Q: Which surface of the sulfurtransferase complex subunit TusB, from an unclassified Oleiphilus, does this antibody Fv cover?

Target: MSTLHSINLPPSSKSDWETLINGLNDTDDVILIEDACYATTDLSLVNRILERIPHIYTLESDTLSRGLEPPLNKQVILCNYEMFVQLSCEHTKVISWTR

Starting Fv: VH: QVQLQESGPGLVKPSETLSVTCTVSGGSISDAYDQWGWIRQPPGKGLEWIGSILGGKKKYYNPSLKSRVTISVDTSKNQFSLKLSSVTAADTAVYYCARARLLISTGGSNSLQFPFDHWGQGTLVTVSS VL: DIQMTQSPSTLSASVGDSVTITCRASQSISTNLAWYQQKPGKAPKLLIYKASSLQSGVPSRFSGSGSGTEFTLTISSLQPDDFATYYCQQASPFLQTFGQGTKLEIK

This is the structural model for those sequences.
């Protein structure tokens, strides 16, 4: 059983982020969409996720439209819609973290 | 150069657990870009992917085998292992370990690919009474 | 589940011939396709990745093409060393599926 965690909440939604991180399994992936893409600039938050899984995906269109530069950390992968579809289809389920 | 070597008992009784270990040299099983996979081939038949582990952390399983498969890592020995429970004669095969390095398409736009570019020599495991 | 179907299952050819092996995916896999060569008693060897990219050390007489659901491996000017079994593979990290194989035999 594997889960793609899709989150659109900004890093300021601390309890949701904490719940997501604590619930990660070693079969899971995380994709950042919309305001969650701001998490790519939060080194502490990025590192906490990367202690659990080897990569974090950030949606390219949402990242660039917010004026964020491509991530310097190579474990944070800029992801287009085709790759987002690939991730969604290849996981057993998708959990959306939204408010 | 990455090198892989399979080891384990060549004979397993039905209903027991098959166990194979892959020893890796020339690379780290913890590298975030390396996926370490198990592939089997029954005699005279094709290749079947069993499962993989990415960066020593993230696990992938063939859905048809998932309920019986455990993949584990020993980072201090740079080894990863396969356990396949409740075996039958259908599980008789050559078991390969292999490395696949993450490929992301050019131009910053990407699809995730893990072609297996380094393989062990394989070890035959026979399931027999 | 994505199925990978190769054709033909067996192909006979002579040294110097050019041959084409086809791989079909049951759903689009973009360019997530690899080709392998396997000789009896040996492990598979990666030939082509990303549908058309030649792996280092593989002779240029091997070439791959295709995207989506239809892929080909072409071997031009066959050498004696090329008589082997060939496998295509969906190289996605989440579900890696091999074709059933194509045995290339000497005529």
């Amino acid at each position: 059983m594997s889960t793609l965690h899709s989150i659109n909440l900004p890093p300021s939604s601390k309890s949701d982020w904490e719940t997501l991180i604590n619930g990660l399994n070693d079969t899971d992936d995380v994709i950042l969409i919309e305001d969650a893409c701001y998490a790519t600039t939060d080194l502490s938050l990025v590192n906490r996720i990367l202690e659990r899984i080897p990569h974090i995906y950030t949606l390219e269109s949402d990242t660039l439209s917010r004026g964020l530069e491509p991530p310097l950390n190579k474990q944070v992968i800029l992801c287009n819609y085709e790759m987002f579809v690939q991730l969604s289809c290849e996981h057993t389920k998708v959990i959306s973290w939204t408010r | 150069q990455v090198q892989l070597q399979e080891s384990g008992p060549g004979l397993v009784k039905p209903s027991e657990t098959l166990s194979v270990t892959c020893t890796v040299s020339g690379g780290s099983i913890s590298d975030a870009y390396d996926q370490w996979g198990w592939i089997r081939q029954p005699p005279g038949k094709g290749l079947e992917w069993i499962g993989s582990i990415l960066g020593g952390k993230k696990k992938y399983y063939n859905p048809s085998l998932k309920s019986r498969v455990t993949i584990s890592v020993d980072t201090s020995k740079n080894q990863f292992s396969l356990k396949l429970s409740s075996v039958t004669a259908a599980d008789t095969a050559v078991y390969y370990c292999a490395r696949a390095r993450l490929l992301i398409s050019t131009g910053g736009s990407n699809s995730l690919q893990f072609p297996f570019d380094h393989w062990g020599q394989g070890t035959l495991v026979t399931v027999s009474s | 589940d994505i199925q990978m179907t190769q054709s033909p299952s067996t192909l006979s050819a002579s040294v110097g011939d050019s041959v084409t092996i086809t791989c079909r995916a049951s759903q689009s896999i973009s360019t997530n396709l690899a080709w392998y060569q396997q000789k009896p008693g040996k492990a598979p060897k990666l030939l082509i990745y990303k549908a058309s990219s030649l792996q280092s050390g593989v002779p240029s007489r091997f070439s791959g093409s295709g995207s989506g659901t239809e892929f080909t491996l072409t071997i031009s000017s066959l050498q004696p060393d090329d008589f082997a079994t060939y496998y295509c593979q969906q190289a996605s990290p989440f579900l890696q599926t091999f074709g059933q194989g194509t045995k290339l035999e000497i005529k």

A: It covers the target's loops around Asp26, His55 and Lys74, the strand residues Tyr57 and Ile77, and the helix bearing Met83, Gln86 and Glu90. All structures and binding outcomes here are computed, not measured. Numbering is sequential along each chain, and residues without a VH or VL label are the target's.

Q: What does VL S92N+F94G do in CDR-L3?

A: Predicted binding is improved, and this mutant becomes the baseline. VL Ser92 hydrogen-bonds to Glu90, while VL Phe94 rests against Leu87, Glu90 and His91. Their replacements make only faint contacts, but VL Pro93 now lies against Glu90. Removing the ring may let the loop settle on the helix, though neither substitution can be credited separately.

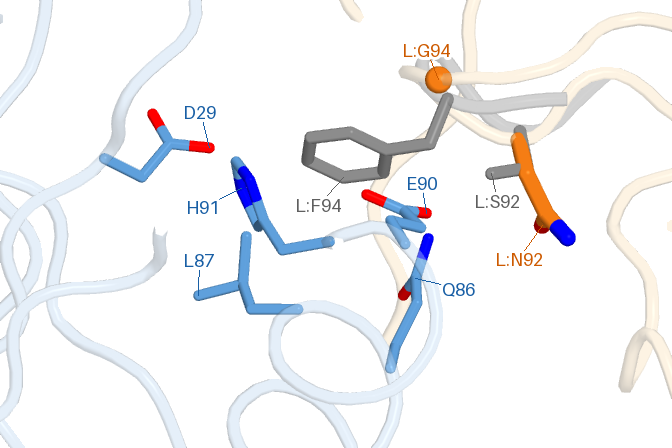
VL S92N+F94G near Gln86, Leu87, Glu90 and His91, with old side chains gray, new ones orange and target residues blue. Each close-up shows one of several predicted models, with close polar atoms joined by dashes; the description keeps to bonds found in a majority of the models.

Q: And VH Y33F in CDR-H1, with VL N32V in CDR-L1?

A: Computed binding goes up, and both are carried into the baseline. VH Tyr33 touches Lys74 and hydrogen-bonds to its backbone. Phenylalanine gives up that bond but spreads its contact across His55, Lys74 and Gln75. VL position 32 only grazes Gln86, before and after. This mutant cannot show which substitution matters.

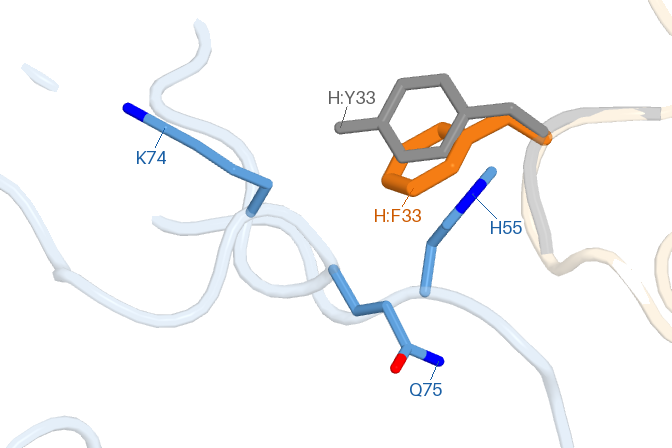
VH Y33F beside His55, Lys74 and Gln75.

Q: What about VH L54N in CDR-H2, with VL P93T?

A: Predicted binding is reduced. VH Leu54 sits against Pro54 and His55, whereas the polar asparagine keeps only Pro54. VL Thr93 adds hydrogen bonds to Glu90, but VH Lys59 loses its salt bridge to Asp26. The new bonds apparently do not make up for the losses.

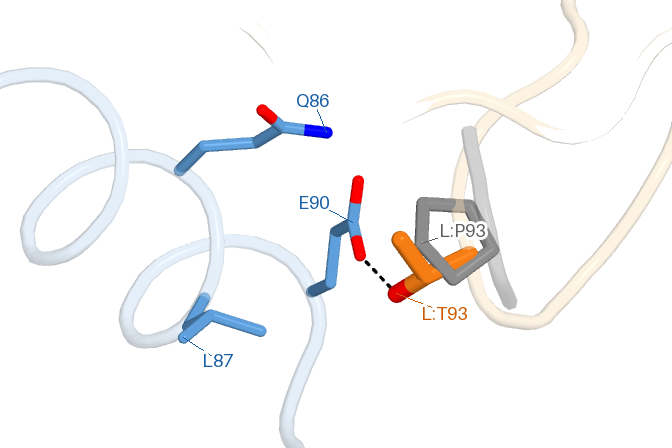
VL P93T beside Gln86, Leu87 and Glu90.

Q: How does VH F33L+N110R fare?

A: It is less likely to bind, by the model. VH Leu33 hardly reaches His55 and Lys74. In CDR-H3, VH Arg110 trades the asparagine's side-chain hydrogen bonds with Asn80 and Glu82 for a salt bridge to Glu60. VH Lys59 also loses its backbone bond to Asp26, so the costs may be spread over several loops.

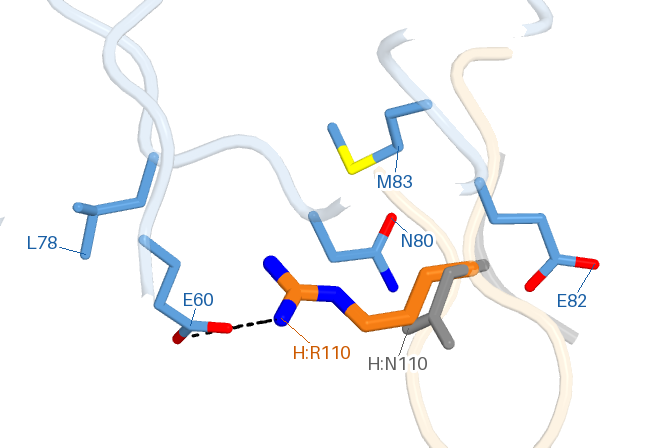
VH N110R among Glu60, Asn80, Glu82 and Met83.

Q: What happens with VH F33L+L54F?

A: Computed binding goes down sharply. The model cannot place the Fv reliably, so there are no new contacts to read. Both original residues touch His55, and shrinking one while enlarging the other may spoil their shared fit.

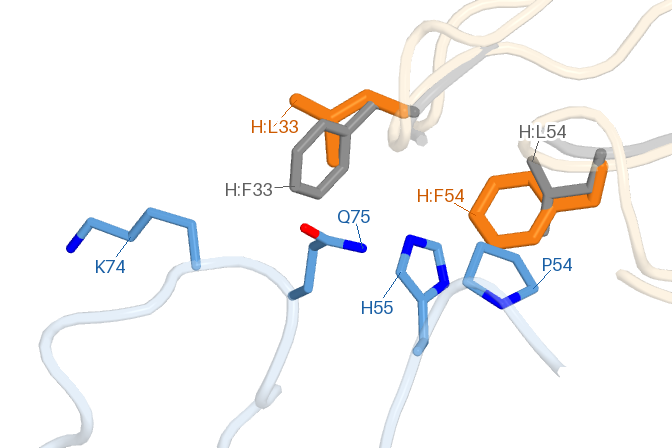
VH F33L+L54F overlaid on the baseline pose, near Pro54, His55, Lys74 and Gln75.

Q: And VH A32G+L54R?

A: Predicted binding is greatly reduced, with no dependable pose. In the baseline, VH Ala32 touches Gln75 and bonds to His55 through its backbone. Glycine could loosen that loop, while arginine puts a long, charged side chain where leucine meets Pro54. Either might be responsible.

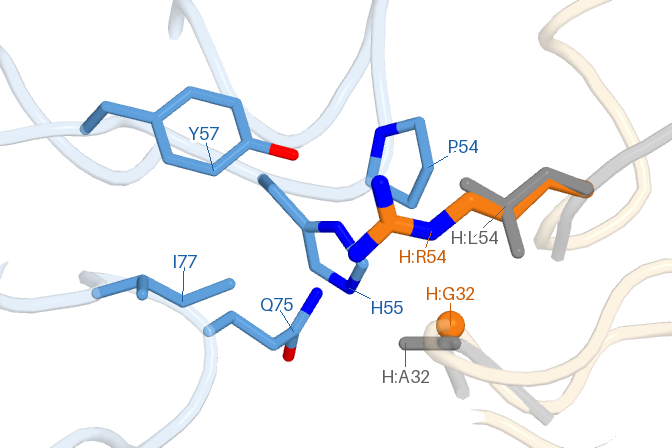
VH A32G+L54R superimposed on the baseline pose, near Pro54, His55 and Gln75.

Q: What does VH N110I with VL P93N do?

A: This mutant is much less likely to bind, by the model. VH Ile110 touches Asn80 and Met83 but loses the hydrogen bonds to Asn80 and Glu82, although VH Ser109 picks one up with Glu82. VL Asn93 swaps proline's close contact with Glu90 for a backbone bond, and the Asp26 salt bridge disappears. A nonpolar side chain may suit the Asn80 and Glu82 patch poorly.

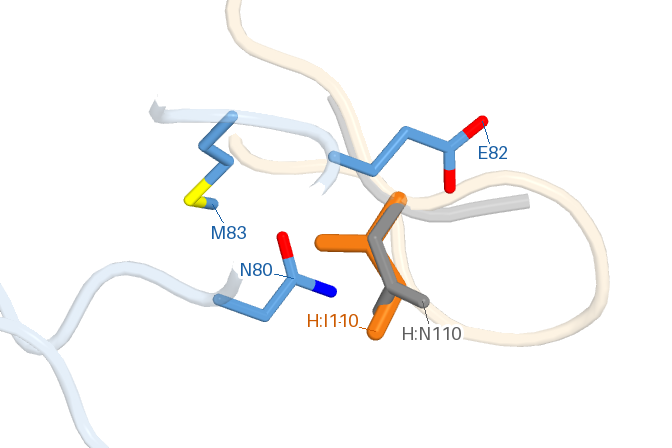
VH N110I beside Asn80, Glu82 and Met83.

Q: How about VH A32S with VL G94R?

A: Computed binding goes down a long way. VH Ser32 keeps alanine's contacts, and VL Arg94 adds hydrogen bonds to His91 and the backbones of Thr27 and Glu90. However, VH Phe33 leaves His55 and VH Lys59 loses its salt bridge to Asp26. Accommodating the arginine may disturb VH's fit.

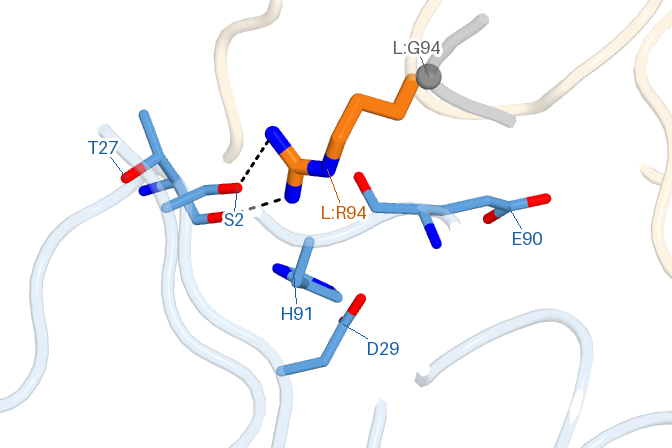
VL G94R among Thr27, Asp29, Glu90 and His91.

Q: What comes of VH L54T+Y61N, both in CDR-H2?

A: Predicted binding is strongly reduced, and the complex has no trustworthy arrangement. The baseline sets VH Leu54 against Pro54 and His55, and VH Tyr61 against Thr27. Two smaller, polar side chains probably cover those surfaces less well.

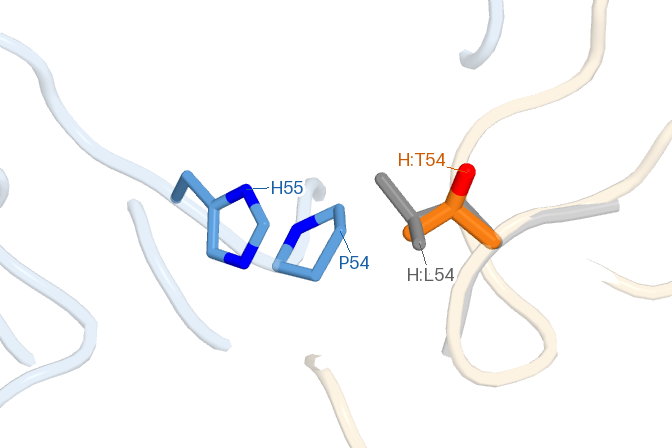
VH L54T overlaid on the baseline pose, beside Pro54 and His55.

Q: And VH L54G alone?

A: Computed binding goes down steeply, again without a reliable pose. This single substitution shows that the position matters in its own right. Glycine removes the side chain covering Pro54 and His55 and may also make the loop more flexible.

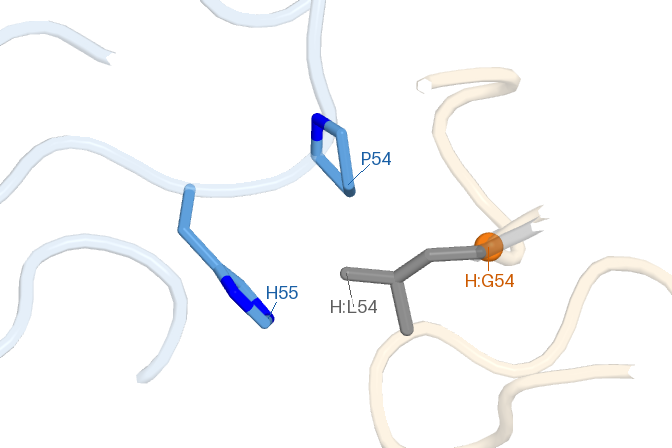
VH L54G placed on the baseline pose, next to Pro54 and His55.

Q: What about VH L54F+S105G?

A: The Fv is far less likely to bind, by the model, which finds no convincing placement. VH Ser105, in CDR-H3, only brushes Met83 in the baseline. Both mutants with VH Phe54 lose the pose, suggesting that a ring fits poorly at Pro54 and His55, though each carries another substitution.

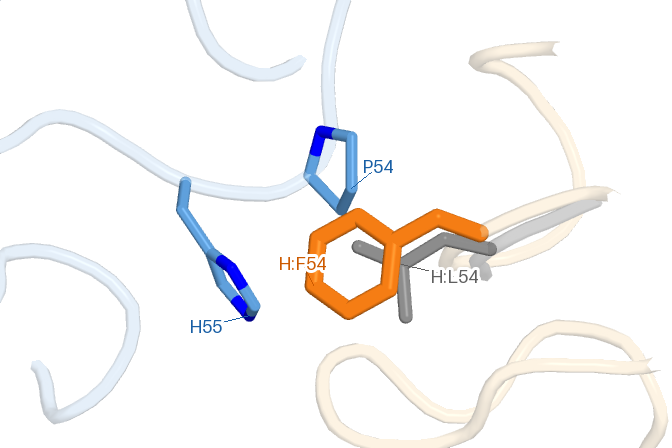
VH L54F superimposed on the baseline pose, beside Pro54 and His55.

Q: How does VL N92S+P93R turn out?

A: Predicted binding is greatly reduced. In the baseline, VL Asn92 hydrogen-bonds to Gln86 and touches Glu90, while serine merely skims Glu90. VL Arg93 forms salt bridges with Asp29 and Glu90 and a hydrogen bond with His91, but VH Lys59 loses its backbone bond to Asp26. Matching the local charge does not seem to offset those losses.

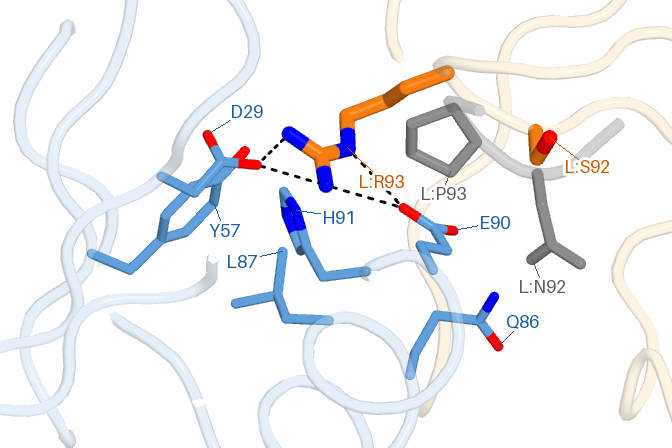
VL N92S+P93R near Asp29, Gln86, Glu90 and His91.

Q: What does VH F33L do by itself?

A: Computed binding goes down sharply. Leucine loses Gln75 and scarcely meets His55 and Lys74, while VH Lys57 and VH Lys59 lose contact with Glu51 and Asp26, respectively. A broad, flat ring appears necessary here. The drop is milder when VH N110R accompanies this substitution, hinting that the arginine partly compensates.

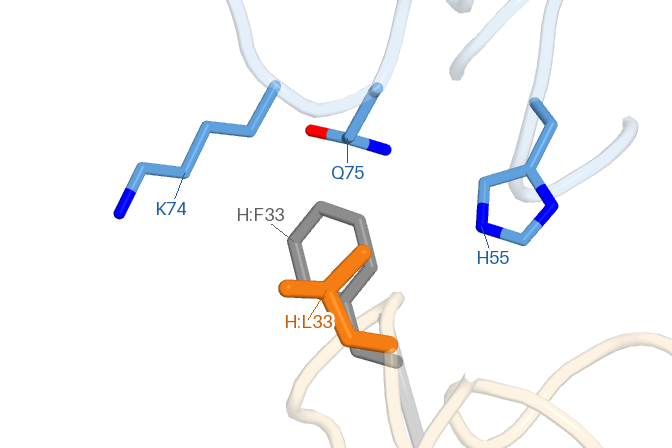
VH F33L next to His55, Lys74 and Gln75.

Q: And VH F33Y?

A: Predicted binding is essentially unchanged, and the baseline keeps phenylalanine. Tyrosine restores the hydrogen bond to the Lys74 backbone but gives up His55 and Gln75. Either ring seems to serve, which points to VL N32V as the source of the earlier gain, although its faint contact does not explain why.

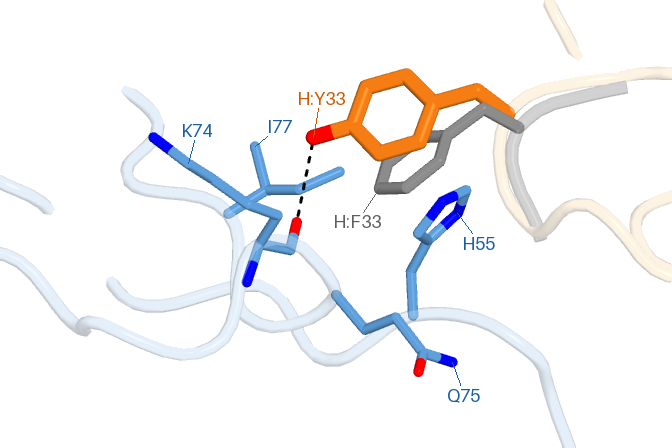
VH F33Y beside His55, Lys74, Gln75 and Ile77.

Q: What about VH L112P in CDR-H3, with VL N92G?

A: This mutant is much less likely to bind, by the model. VH Leu112 lies against Tyr57, Met83 and Leu87 and bonds to Gln86 through its backbone. Proline, which has no backbone NH, loses that bond and touches Ile77, Cys79 and Met83 as the Fv shifts. VL Gly92 also loses its Gln86 bond, so the helix is probably held less securely.

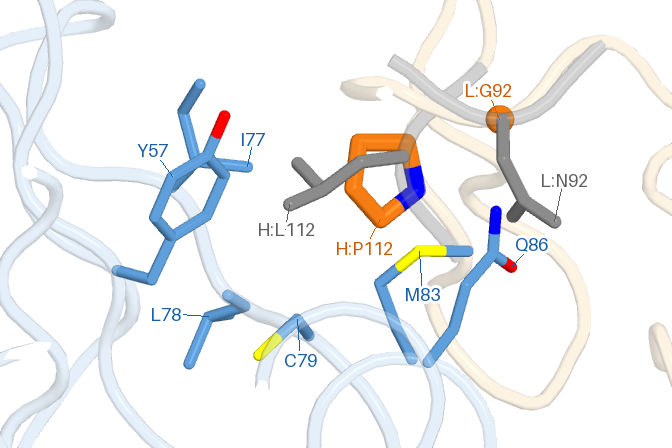
VH L112P with VL N92G near Tyr57, Ile77, Met83 and Gln86, with the baseline overlaid on the new pose.

Q: How does VH S111T, in CDR-H3, fare?

A: Computed binding goes up, making this the new baseline. Serine only skims Met83 and Gln86, whereas threonine rests against Glu82, and VH Ser109 gains a hydrogen bond to that same glutamate. The added methyl group may fill a gap and steady the loop against the helix.

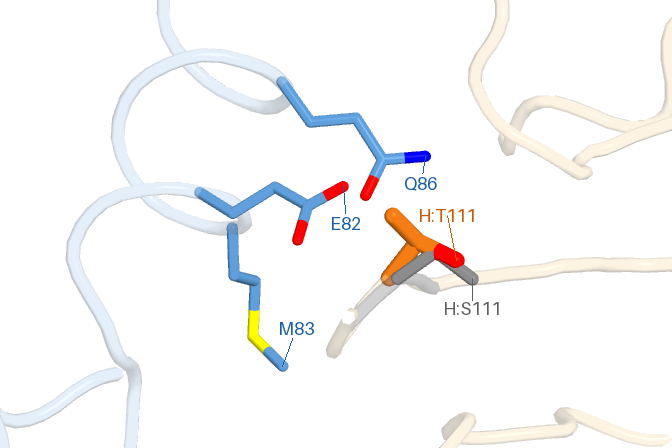
VH S111T beside Glu82, Met83 and Gln86.

Q: And VH K58R in CDR-H2, with VL N92S?

A: Predicted binding is greatly reduced. VH Arg58 keeps lysine's salt bridge to Asp29 and adds bonds to the backbones of Asp26 and Asp28. But VH Lys57 loses Leu50 and Glu51, VH Phe33 loses His55, and VL Ser92 lacks the Gln86 bond. The bulkier arginine, the shorter serine or both may be to blame.

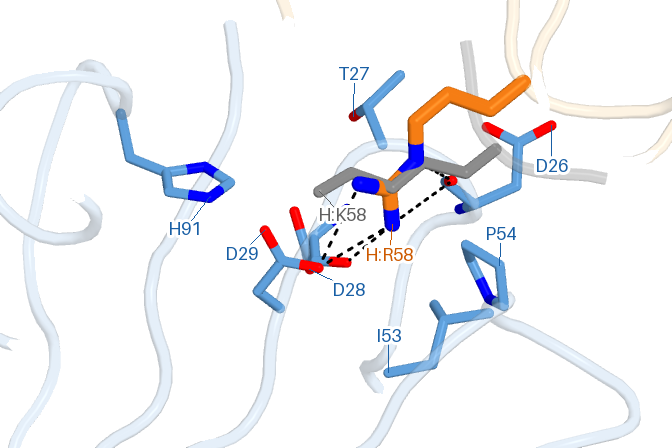
VH K58R near Asp26, Thr27, Asp28, Asp29 and Pro54.

Q: What does VH L54M with VL L95F do?

A: Computed binding goes down a long way. VH Met54 still touches Pro54 and His55. In CDR-L3, VL Phe95 largely loses leucine's contact with Glu90, though VL Asn92 gains one. These modest changes do not explain so large a drop.

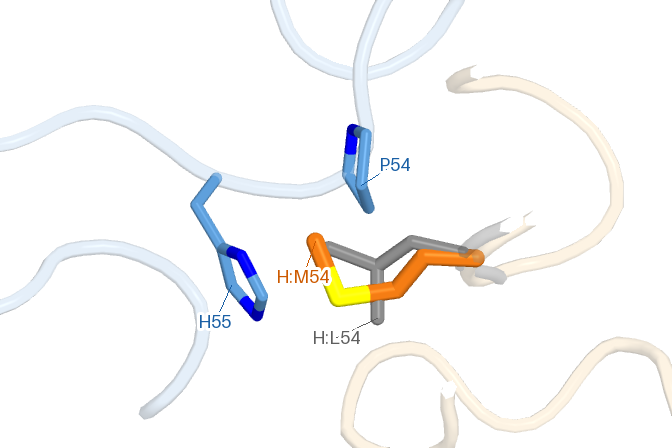
VH L54M next to Pro54 and His55.

Q: Which design is best overall?

A: It is the one carrying VH Y33F+S111T and VL N32V+S92N+F94G. Its predicted binding is greatly improved over the start, and its interface is modelled with confidence.

Final Fv: VH: QVQLQESGPGLVKPSETLSVTCTVSGGSISDAFDQWGWIRQPPGKGLEWIGSILGGKKKYYNPSLKSRVTISVDTSKNQFSLKLSSVTAADTAVYYCARARLLISTGGSNTLQFPFDHWGQGTLVTVSS VL: DIQMTQSPSTLSASVGDSVTITCRASQSISTVLAWYQQKPGKAPKLLIYKASSLQSGVPSRFSGSGSGTEFTLTISSLQPDDFATYYCQQANPGLQTFGQGTKLEIK

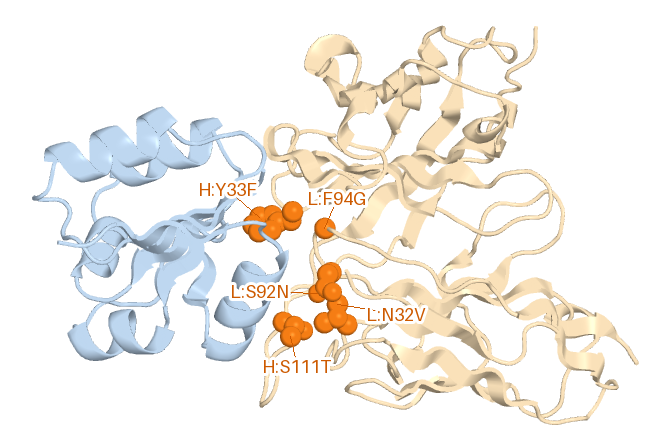
The whole final complex, with the target pale blue, the binder pale orange and side chains that differ from the start as orange spheres.

Q: What does this target want from a binder?

A: Around Pro54, His55 and Lys74, the predictions favor leucine at VH 54 and an aromatic ring at VH 33. Beside them, the best design keeps VH Lys57 at Leu50 and Glu51, VH Lys58 paired with Asp29, and VH Lys59 with Asp26.

Along the helix, they favor threonine at VH 111, with VH Ser109 and VH Asn110 bonding to Glu82 and VH Leu112 covering Tyr57, Met83 and Leu87. Near Gln86 and Glu90, the preferred set is VL Val32, VL Asn92, VL Pro93, VL Gly94 and VL Leu95, though support for these comes from paired substitutions.

The clearest things to avoid are glycine at VH 54 and leucine at VH 33. Mutants with arginine at VL 93, VL 94 or VH 58 also have much lower predicted binding despite their extra bonds, so the predictions favor keeping the fit across all the loops over adding contacts in one spot.